# Binder replacements against a FAS1-like dehydratase domain

The target was a FAS1-like dehydratase domain-containing protein from Pseudomonadota.

Target sequence: MLDRAAIGRVLPPVTATVERGRLRFFLNAIGETSPIHHDTAAAQAAGYRDCPIPPTYLFCLRMLDAPEPYALLDELGVDLGTVLHGEQSFTYHQPVVAGDEIRFIGRIADIFDRKGGALEFLVEEIRVERVSDGAHVADVRQVTVIRNPVAGGAA

Starting minibinder sequence: SGLSEEFLQKLKAAIRKIRDEIRKAMSSGAGGEEYTVRLKGIPAQALTLIFQLLVAKSDEEKDAALHTASEIFDALEALQ

A model of the two together, with the target as the first chain:
Amino acid sequence: MLDRAAIGRVLPPVTATVERGRLRFFLNAIGETSPIHHDTAAAQAAGYRDCPIPPTYLFCLRMLDAPEPYALLDELGVDLGTVLHGEQSFTYHQPVVAGDEIRFIGRIADIFDRKGGALEFLVEEIRVERVSDGAHVADVRQVTVIRNPVAGGAA
Amino acid sequence: SGLSEEFLQKLKAAIRKIRDEIRKAMSSGAGGEEYTVRLKGIPAQALTLIFQLLVAKSDEEKDAALHTASEIFDALEALQ
């Protein structure tokens, strides 16, 4: 069972730069071919500073540049083999574009269980800021599902 | 052994869902308004798989990520 005292914990910040090669890999993986995402001139003609990231790419950026991307789950005693990524939500207040440096400020928003502890839920809420001007550009909510197939003491 | 055709079709559908949700959200937020993308279940897990493939250092790591995703897709369907 996850320790409920962890609710409210502020996580170490992660900073990432939107590097074009990594962005292009992600765009190709999801089949996104629009010139707005790939070509600076096309993006600028559409009114962006540069190629906007697709919103879901924030997940990859946070994980790629975290020094220990699984440290939270390890500290909570979670076996990664039990983990499902059940829900991810990305809210943008301003575009994030190629070349931007952004900072992820996460916290544990909730921990709860269902089915007598057979399923545990870890809710993270992440504030995303642009480093250059401190702007609050996005919010991410992530729900991790942890399976405890023998939780509740069937023994 | 190898990945099932059923898994490959679910993965393809999940990747299309991710792209379609992104395009839908960005169209509704044109002009700098707030917009949100929400992924649940298999599409949310497929995003994790894309990340794992991006960082994989070998074909063995890619294969492991794909087989793990196949098991997780089955688990997510069972939670329906």
């Amino acid at each position: 069972m996850l320790d409920r005292a962890a609710i409210g914990r502020v996580l170490p910040p992660v900073t990432a730069t939107v590097e074009r090669g990594r962005l292009r890999f992600f765009l190709n993986a999801i089949g996104e071919t629009s010139p707005i995402h790939h070509d600076t001139a096309a993006a600028q003609a559409a009114g962006y500073r540069d190629c906007p990231i697709p919103p879901t790419y924030l997940f990859c950026l946070r994980m790629l540049d975290a020094p220990e991307p699984y440290a939270l789950l390890d500290e909570l005693g979670v076996d990664l083999g039990t983990v499902l990524h059940g829900e991810q939500s990305f809210t943008y207040h301003q575009p994030v574009v190629a070349g931007d440096e952004i900072r992820f400020i996460g916290r544990i928003a909730d921990i709860f269980d269902r089915k007598g502890g057979a399923l545990e839920f870890l809710v993270e809420e992440i504030r995303v800021e642009r480093v250059s001007d401190g702007a609050h550009v996005a919010d991410v909510r992530q729900v991790t599902v942890i399976r405890n197939p023998v939780a509740g003491g069937a023994a | 052994s190898g990945l099932s055709e059923e898994f490959l079709q679910k993965l393809k559908a999940a990747i299309r869902k991710i792209r379609d949700e992104i395009r839908k959200a960005m169209s509704s937020g044109a002009g700098g308004e707030e917009y949100t993308v929400r992924l649940k279940g298999i599409p949310a897990q497929a995003l994790t798989l894309i990340f794992q493939l991006l960082v994989a250092k070998s074909d063995e790591e890619k294969d492991a990520a794909l087989h793990t995703a196949s098991e997780i897709f089955d688990a997510l369907e069972a939670l329906q």

All structures and effects on binding described here were computed, and none was tested by experiment.

## G41N

The starting design served as the first template, the best design so far. Its loop residue Gly41 formed a backbone hydrogen bond with target Gly86. In the modelled complex, G41N was a strongly affinity-reducing replacement. The mutant could not be placed reliably, so contacts offered no explanation; the loop may need backbone angles that suit glycine.

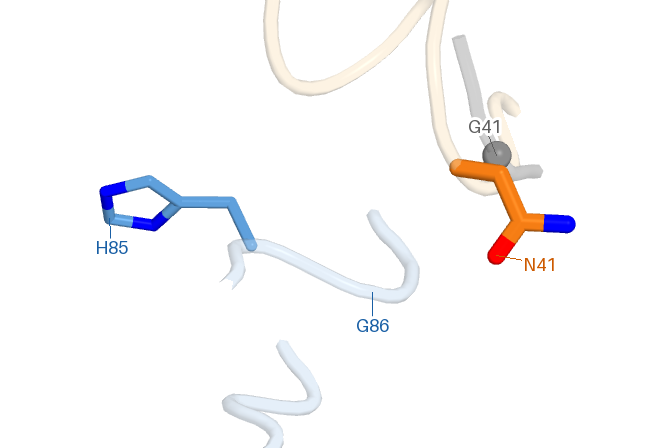
G41N, with the old residue gray, the new one orange, and target His85 and Gly86 blue. Throughout, dashed lines are the polar contacts of just the one model drawn; some don't hold up in repeat predictions, and the text doesn't count them.

## L54M

Leu54, in the binder's second helix, rested against target Phe25 and Leu64. With L54M, predicted affinity rose, and this mutant became the template. Methionine kept those partners and reached target Arg22 and Cys60, probably helped by its longer, flexible side chain. Elsewhere, binder Arg19 gained a hydrogen bond to the backbone of target Ile30.

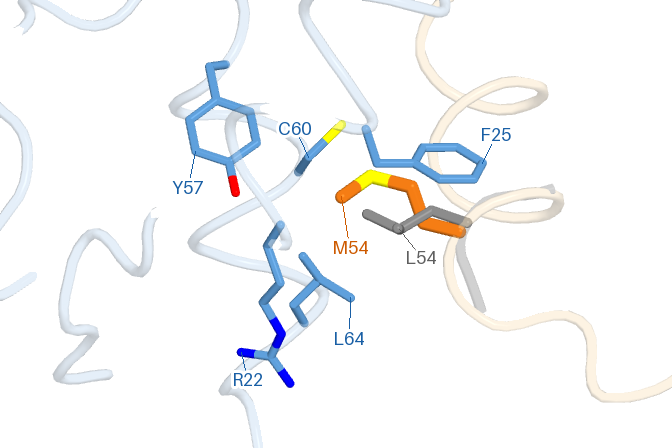
L54M with target Arg22, Phe25, Cys60 and Leu64.

## K40Y

Lys40, on the binder's strand, lay against target Glu87. Relative to the template, predicted binding deteriorated sharply. Tyrosine hydrogen-bonded to target Gly86 and Glu87, but binder Met26 and Gln45 lost their packing on target Pro52 and His85, respectively. Accommodating the ring, or removing a positive charge beside glutamate, may have outweighed the new bonds.

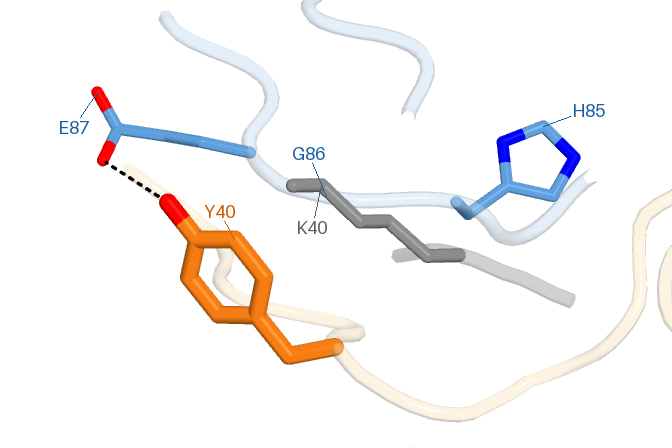
K40Y near target His85, Gly86 and Glu87, with the old binder overlaid on the new pose.

## R38N and L53I

Binder Arg38, on the strand, touched target Ser89, while Leu53, in the second helix, touched target Phe25. This pair proved strongly affinity-reducing in the prediction. Neither new residue held a lasting contact, and the binder shifted on the target. Lost packing at either site could have contributed.

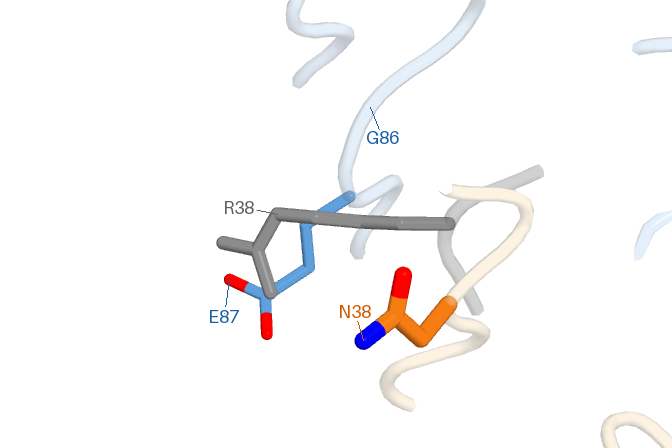
R38N with target Gly86 and Glu87, the old binder superimposed on the new pose.

## R19W

Arg19, in the binder's first helix, hydrogen-bonded to the backbone of target Ile30. When tryptophan replaced it, computed affinity fell steeply. The ring packed against Ile30 without that bond, and binder Ile22 parted from target Pro54. A bulky aromatic group probably disturbed how the helix sat.

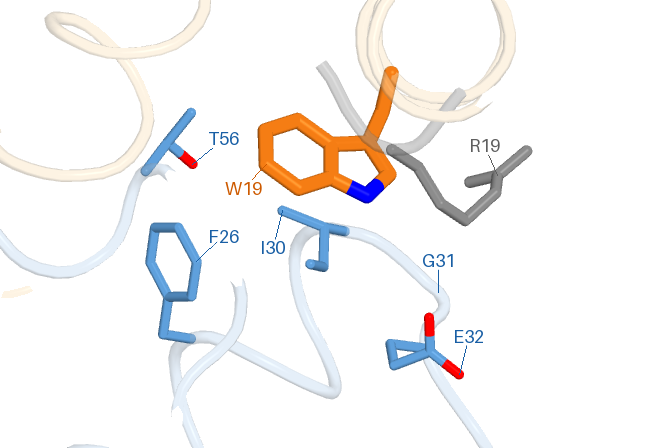
R19W with target Ile30, Gly31 and Glu32.

## F51Y

Phe51, in the binder's second helix, contacted target Met63 and Leu64. Predicted binding persisted essentially unchanged, and the template was retained. Tyrosine kept the same partners, suggesting that the ring did the work and the added hydroxyl was merely tolerated.

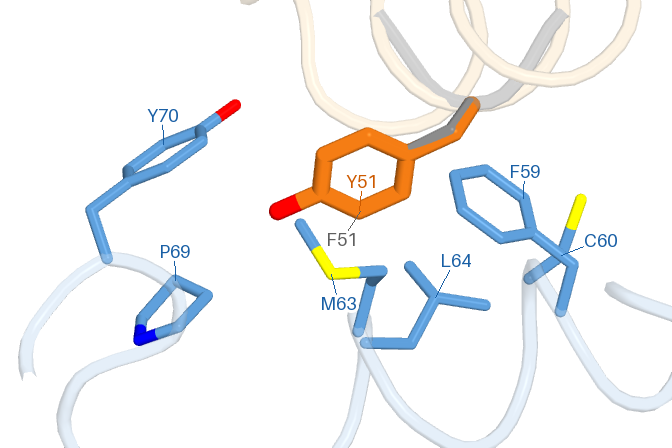
F51Y among target Phe59, Met63, Leu64 and Tyr70.

## A44K

Ala44, in the binder's second helix, sat against target Glu87 and hydrogen-bonded through its backbone to target Gln88. A44K was predicted to be a strongly affinity-reducing change. Lysine bonded to Gln88, but hydrogen bonds from binder Gly41 and Gln45 to the backbone of target Gly86 and His85 disappeared. The long side chain probably pried this close-fitting region apart.

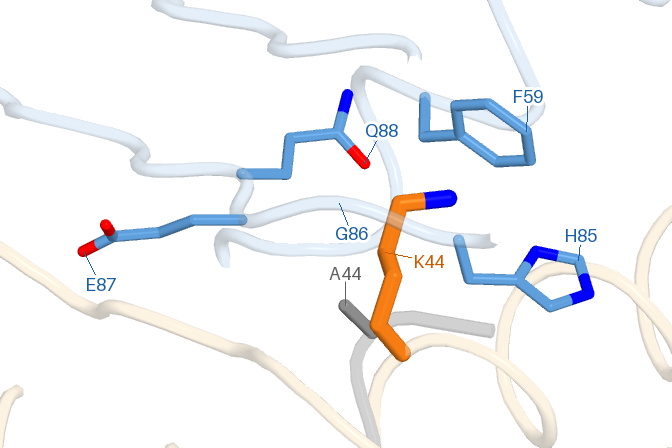
A44K with target Phe59 and His85 through Gln88.

## L47V and I50L

In the binder's second helix, Leu47 nestled among target Phe26, Thr56, Phe59 and Phe90, and Ile50 met target Phe26 and Ala29. With both replaced, modelled affinity fell. Val47 touched target Gln88 but lost Phe26 and Phe90, while Leu50 lost Ala29. The shorter valine may have underfilled an aromatic pocket, though neither replacement was tried alone.

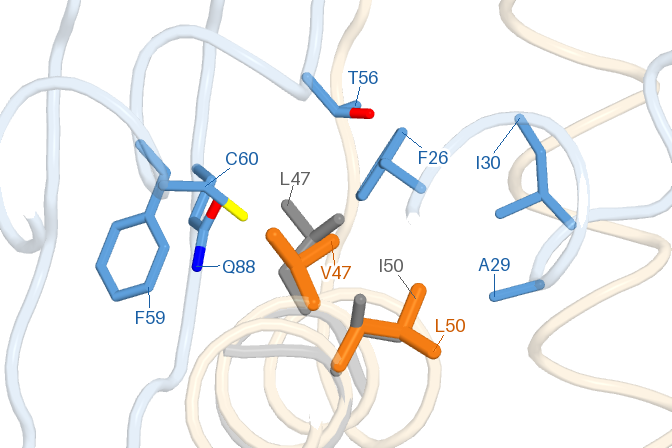
L47V and I50L with target Phe26, Ala29, Thr56, Phe59 and Gln88.

## R23L and A44L

Arg23, in the binder's first helix, formed a salt bridge with target Glu32; binder Ala44 contacted target Glu87 and Gln88. Against the template, predicted binding deteriorated greatly. Leu23 only grazed Glu32. Leu44 packed against target His85 and Gln88, but binder Gly41 and Gln45 lost their hydrogen bonds, as with A44K. Both crowding and the missing charge pair were plausible causes.

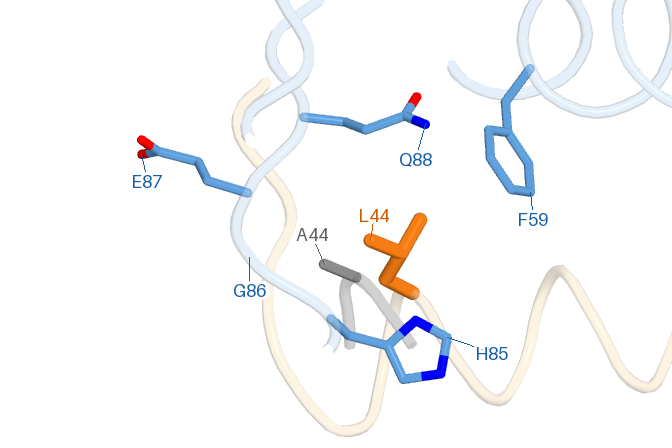
A44L with target Phe59 and His85 through Gln88.

## G32Y and E33F

Binder loop residues Gly32 and Glu33 lightly brushed target His93 and Tyr92, respectively. The double replacement was affinity-reducing in the model. Phe33 reached target Tyr48, Gln94 and Pro95, but Tyr32 found no stable partner, and binder Glu34 lost its packing on target Thr91. The rings may have distorted the loop leading into the strand.

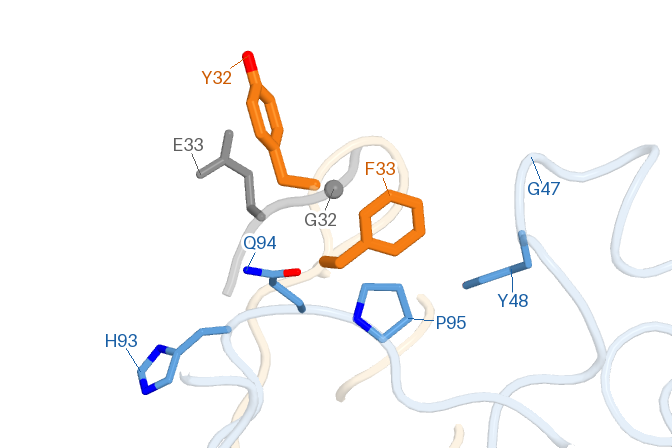
G32Y and E33F near target Tyr48, His93, Gln94 and Pro95, with the old binder overlaid on the new pose.

## R19L

The template still carried Arg19, hydrogen-bonded to the backbone of target Ile30. With leucine there, predicted affinity dropped sharply. Leu19 packed against target Ile30 and Glu32, while binder Gly41 lost its backbone bond. Since tryptophan had also fared badly, this site beside an acidic target residue seemed to prefer a flexible, positive side chain.

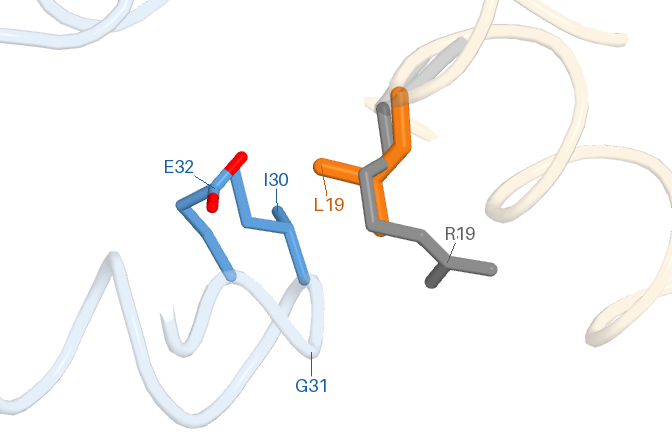
R19L with target Ile30, Gly31 and Glu32.

## R38E

Arg38, on the binder's strand, leaned on target Ser89. After the charge reversal, computed binding stayed about level, and the template stood. Glutamate only skimmed target Gln88 and Ser89, so arginine's contact appeared dispensable. The earlier R38N and L53I result therefore more likely reflected Ile53, or asparagine's poor tendency to form strands.

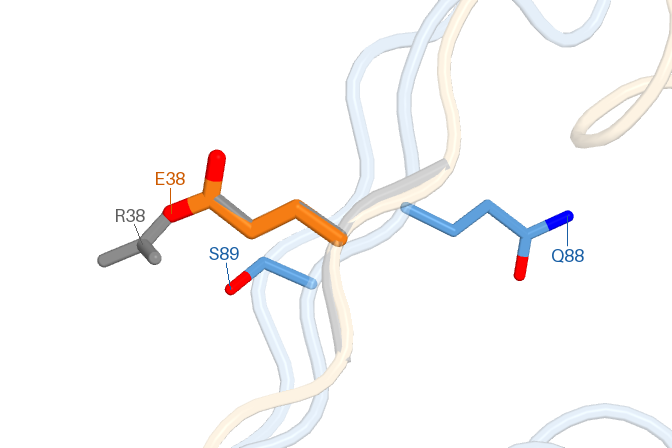
R38E beside target Gln88 and Ser89.

## I15L

Ile15, in the binder's first helix, touched target Ile30. I15L was an affinity-enhancing change in the prediction and joined L54M in the template. Leucine kept the contact, while binder Ile18 gained packing on target Ile30 and Thr56. Binder Arg19 traded its hydrogen bond for packing on Ile30, so that bond was apparently not essential. Leucine suits helices better than beta-branched isoleucine and may have let this one settle closer.

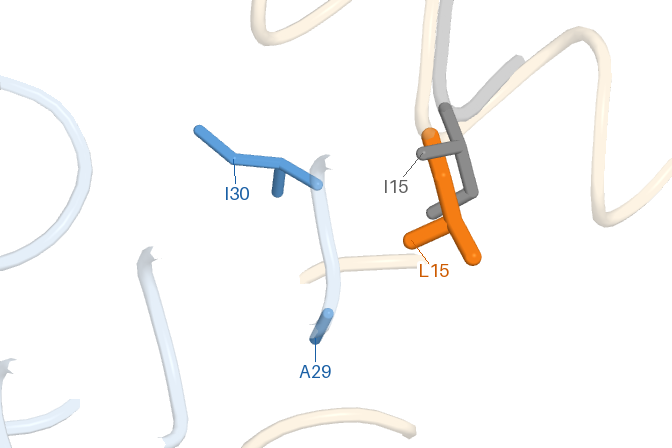
I15L beside target Ala29 and Ile30.

## L15K

The binder's new Leu15 rested on target Ile30. When lysine took its place, expected affinity fell, so leucine stayed. Lys15 scarcely reached target Ala29 and Ile30, nonpolar residues that probably offered little to a charged side chain.

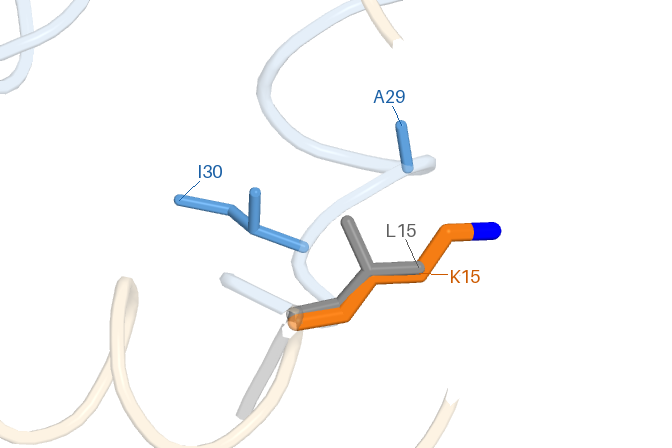
L15K beside target Ala29 and Ile30.

## T36L

Thr36, on the binder's strand, both packed against and hydrogen-bonded to target Thr91. Compared with the template, modelled binding deteriorated severely. Leucine made only glancing contact with target Ser89, Phe90 and Thr91. It lacks threonine's hydroxyl and strand-favoring beta branch, and either loss could have mattered.

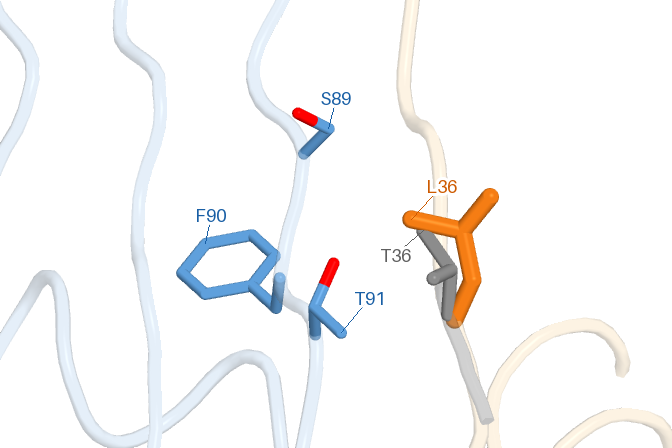
T36L with target Ser89, Phe90 and Thr91.

## I22D and R38K

Ile22, in the binder's first helix, lay against target Pro54, Pro55 and Thr56, while binder Arg38 by now only brushed target Gln88 and Ser89. Together the replacements were predicted to enhance affinity, and both were kept. Asp22 preserved the packing and added hydrogen bonds to the backbone and side chain of Thr56; Lys38 packed against Ser89. Aspartate plausibly satisfied exposed donors at the start of a target helix, although its contribution was not isolated from lysine's.

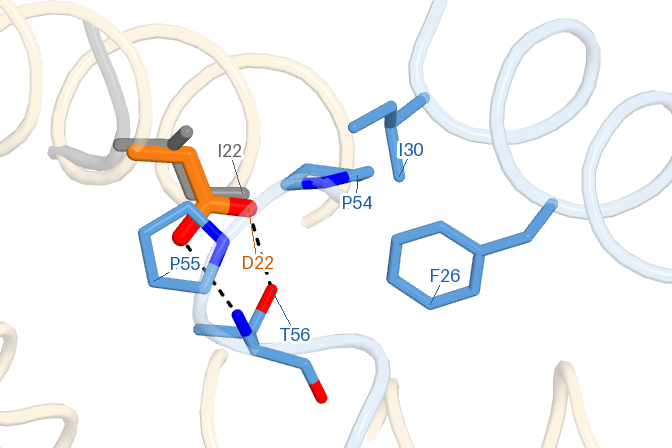
I22D with target Pro54, Pro55 and Thr56.

## I15L, I22D, R38K and L54M together

The best design carried these four replacements, and its predicted binding was far better than that of the start, with a confidently modelled interface.

Final sequence: SGLSEEFLQKLKAALRKIRDEDRKAMSSGAGGEEYTVKLKGIPAQALTLIFQLMVAKSDEEKDAALHTASEIFDALEALQ

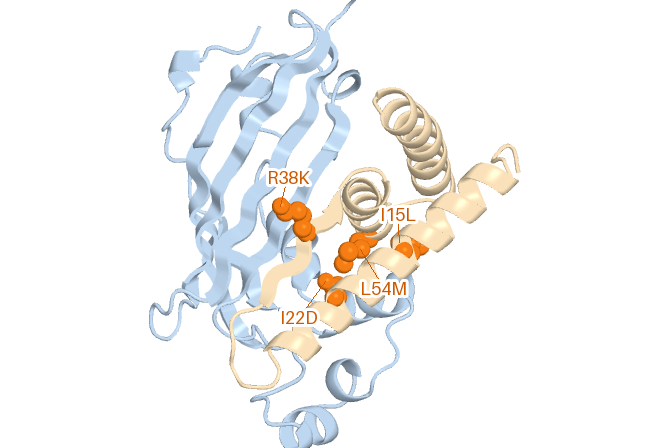
The final complex, with the target pale blue, the binder pale orange and side chains differing from the start as orange spheres.

## What the predictions favored

The predictions favored a binder strand whose Tyr35, Val37 and Leu39, followed by loop residue Gly41, paired with the backbone of target Tyr92, Phe90, Gln88 and Gly86. Around this pairing they preferred glycine at binder position 41, small alanine at 44, hydrogen-bonding threonine at 36 and lysine over tyrosine at 40. Position 38 tolerated either charge.

On the binder's second helix, they favored hydrophobic side chains: Leu47 and Ile50 against the target's phenylalanines, an aromatic ring at 51 and flexible methionine at 54. On the first helix, the preferred combination was Leu15 against target Ile30, Arg19 and Arg23 near target Glu32, and Asp22 bonded to target Thr56. The evidence for positions 22, 23, 47 and 50 came only from paired replacements.

The changes to avoid, by these predictions, were added bulk at binder positions 41 and 44, lysine at 15, hydrophobic replacements at 19 and 36, and paired aromatic rings at 32 and 33. New local contacts often failed to help when established ones were lost elsewhere.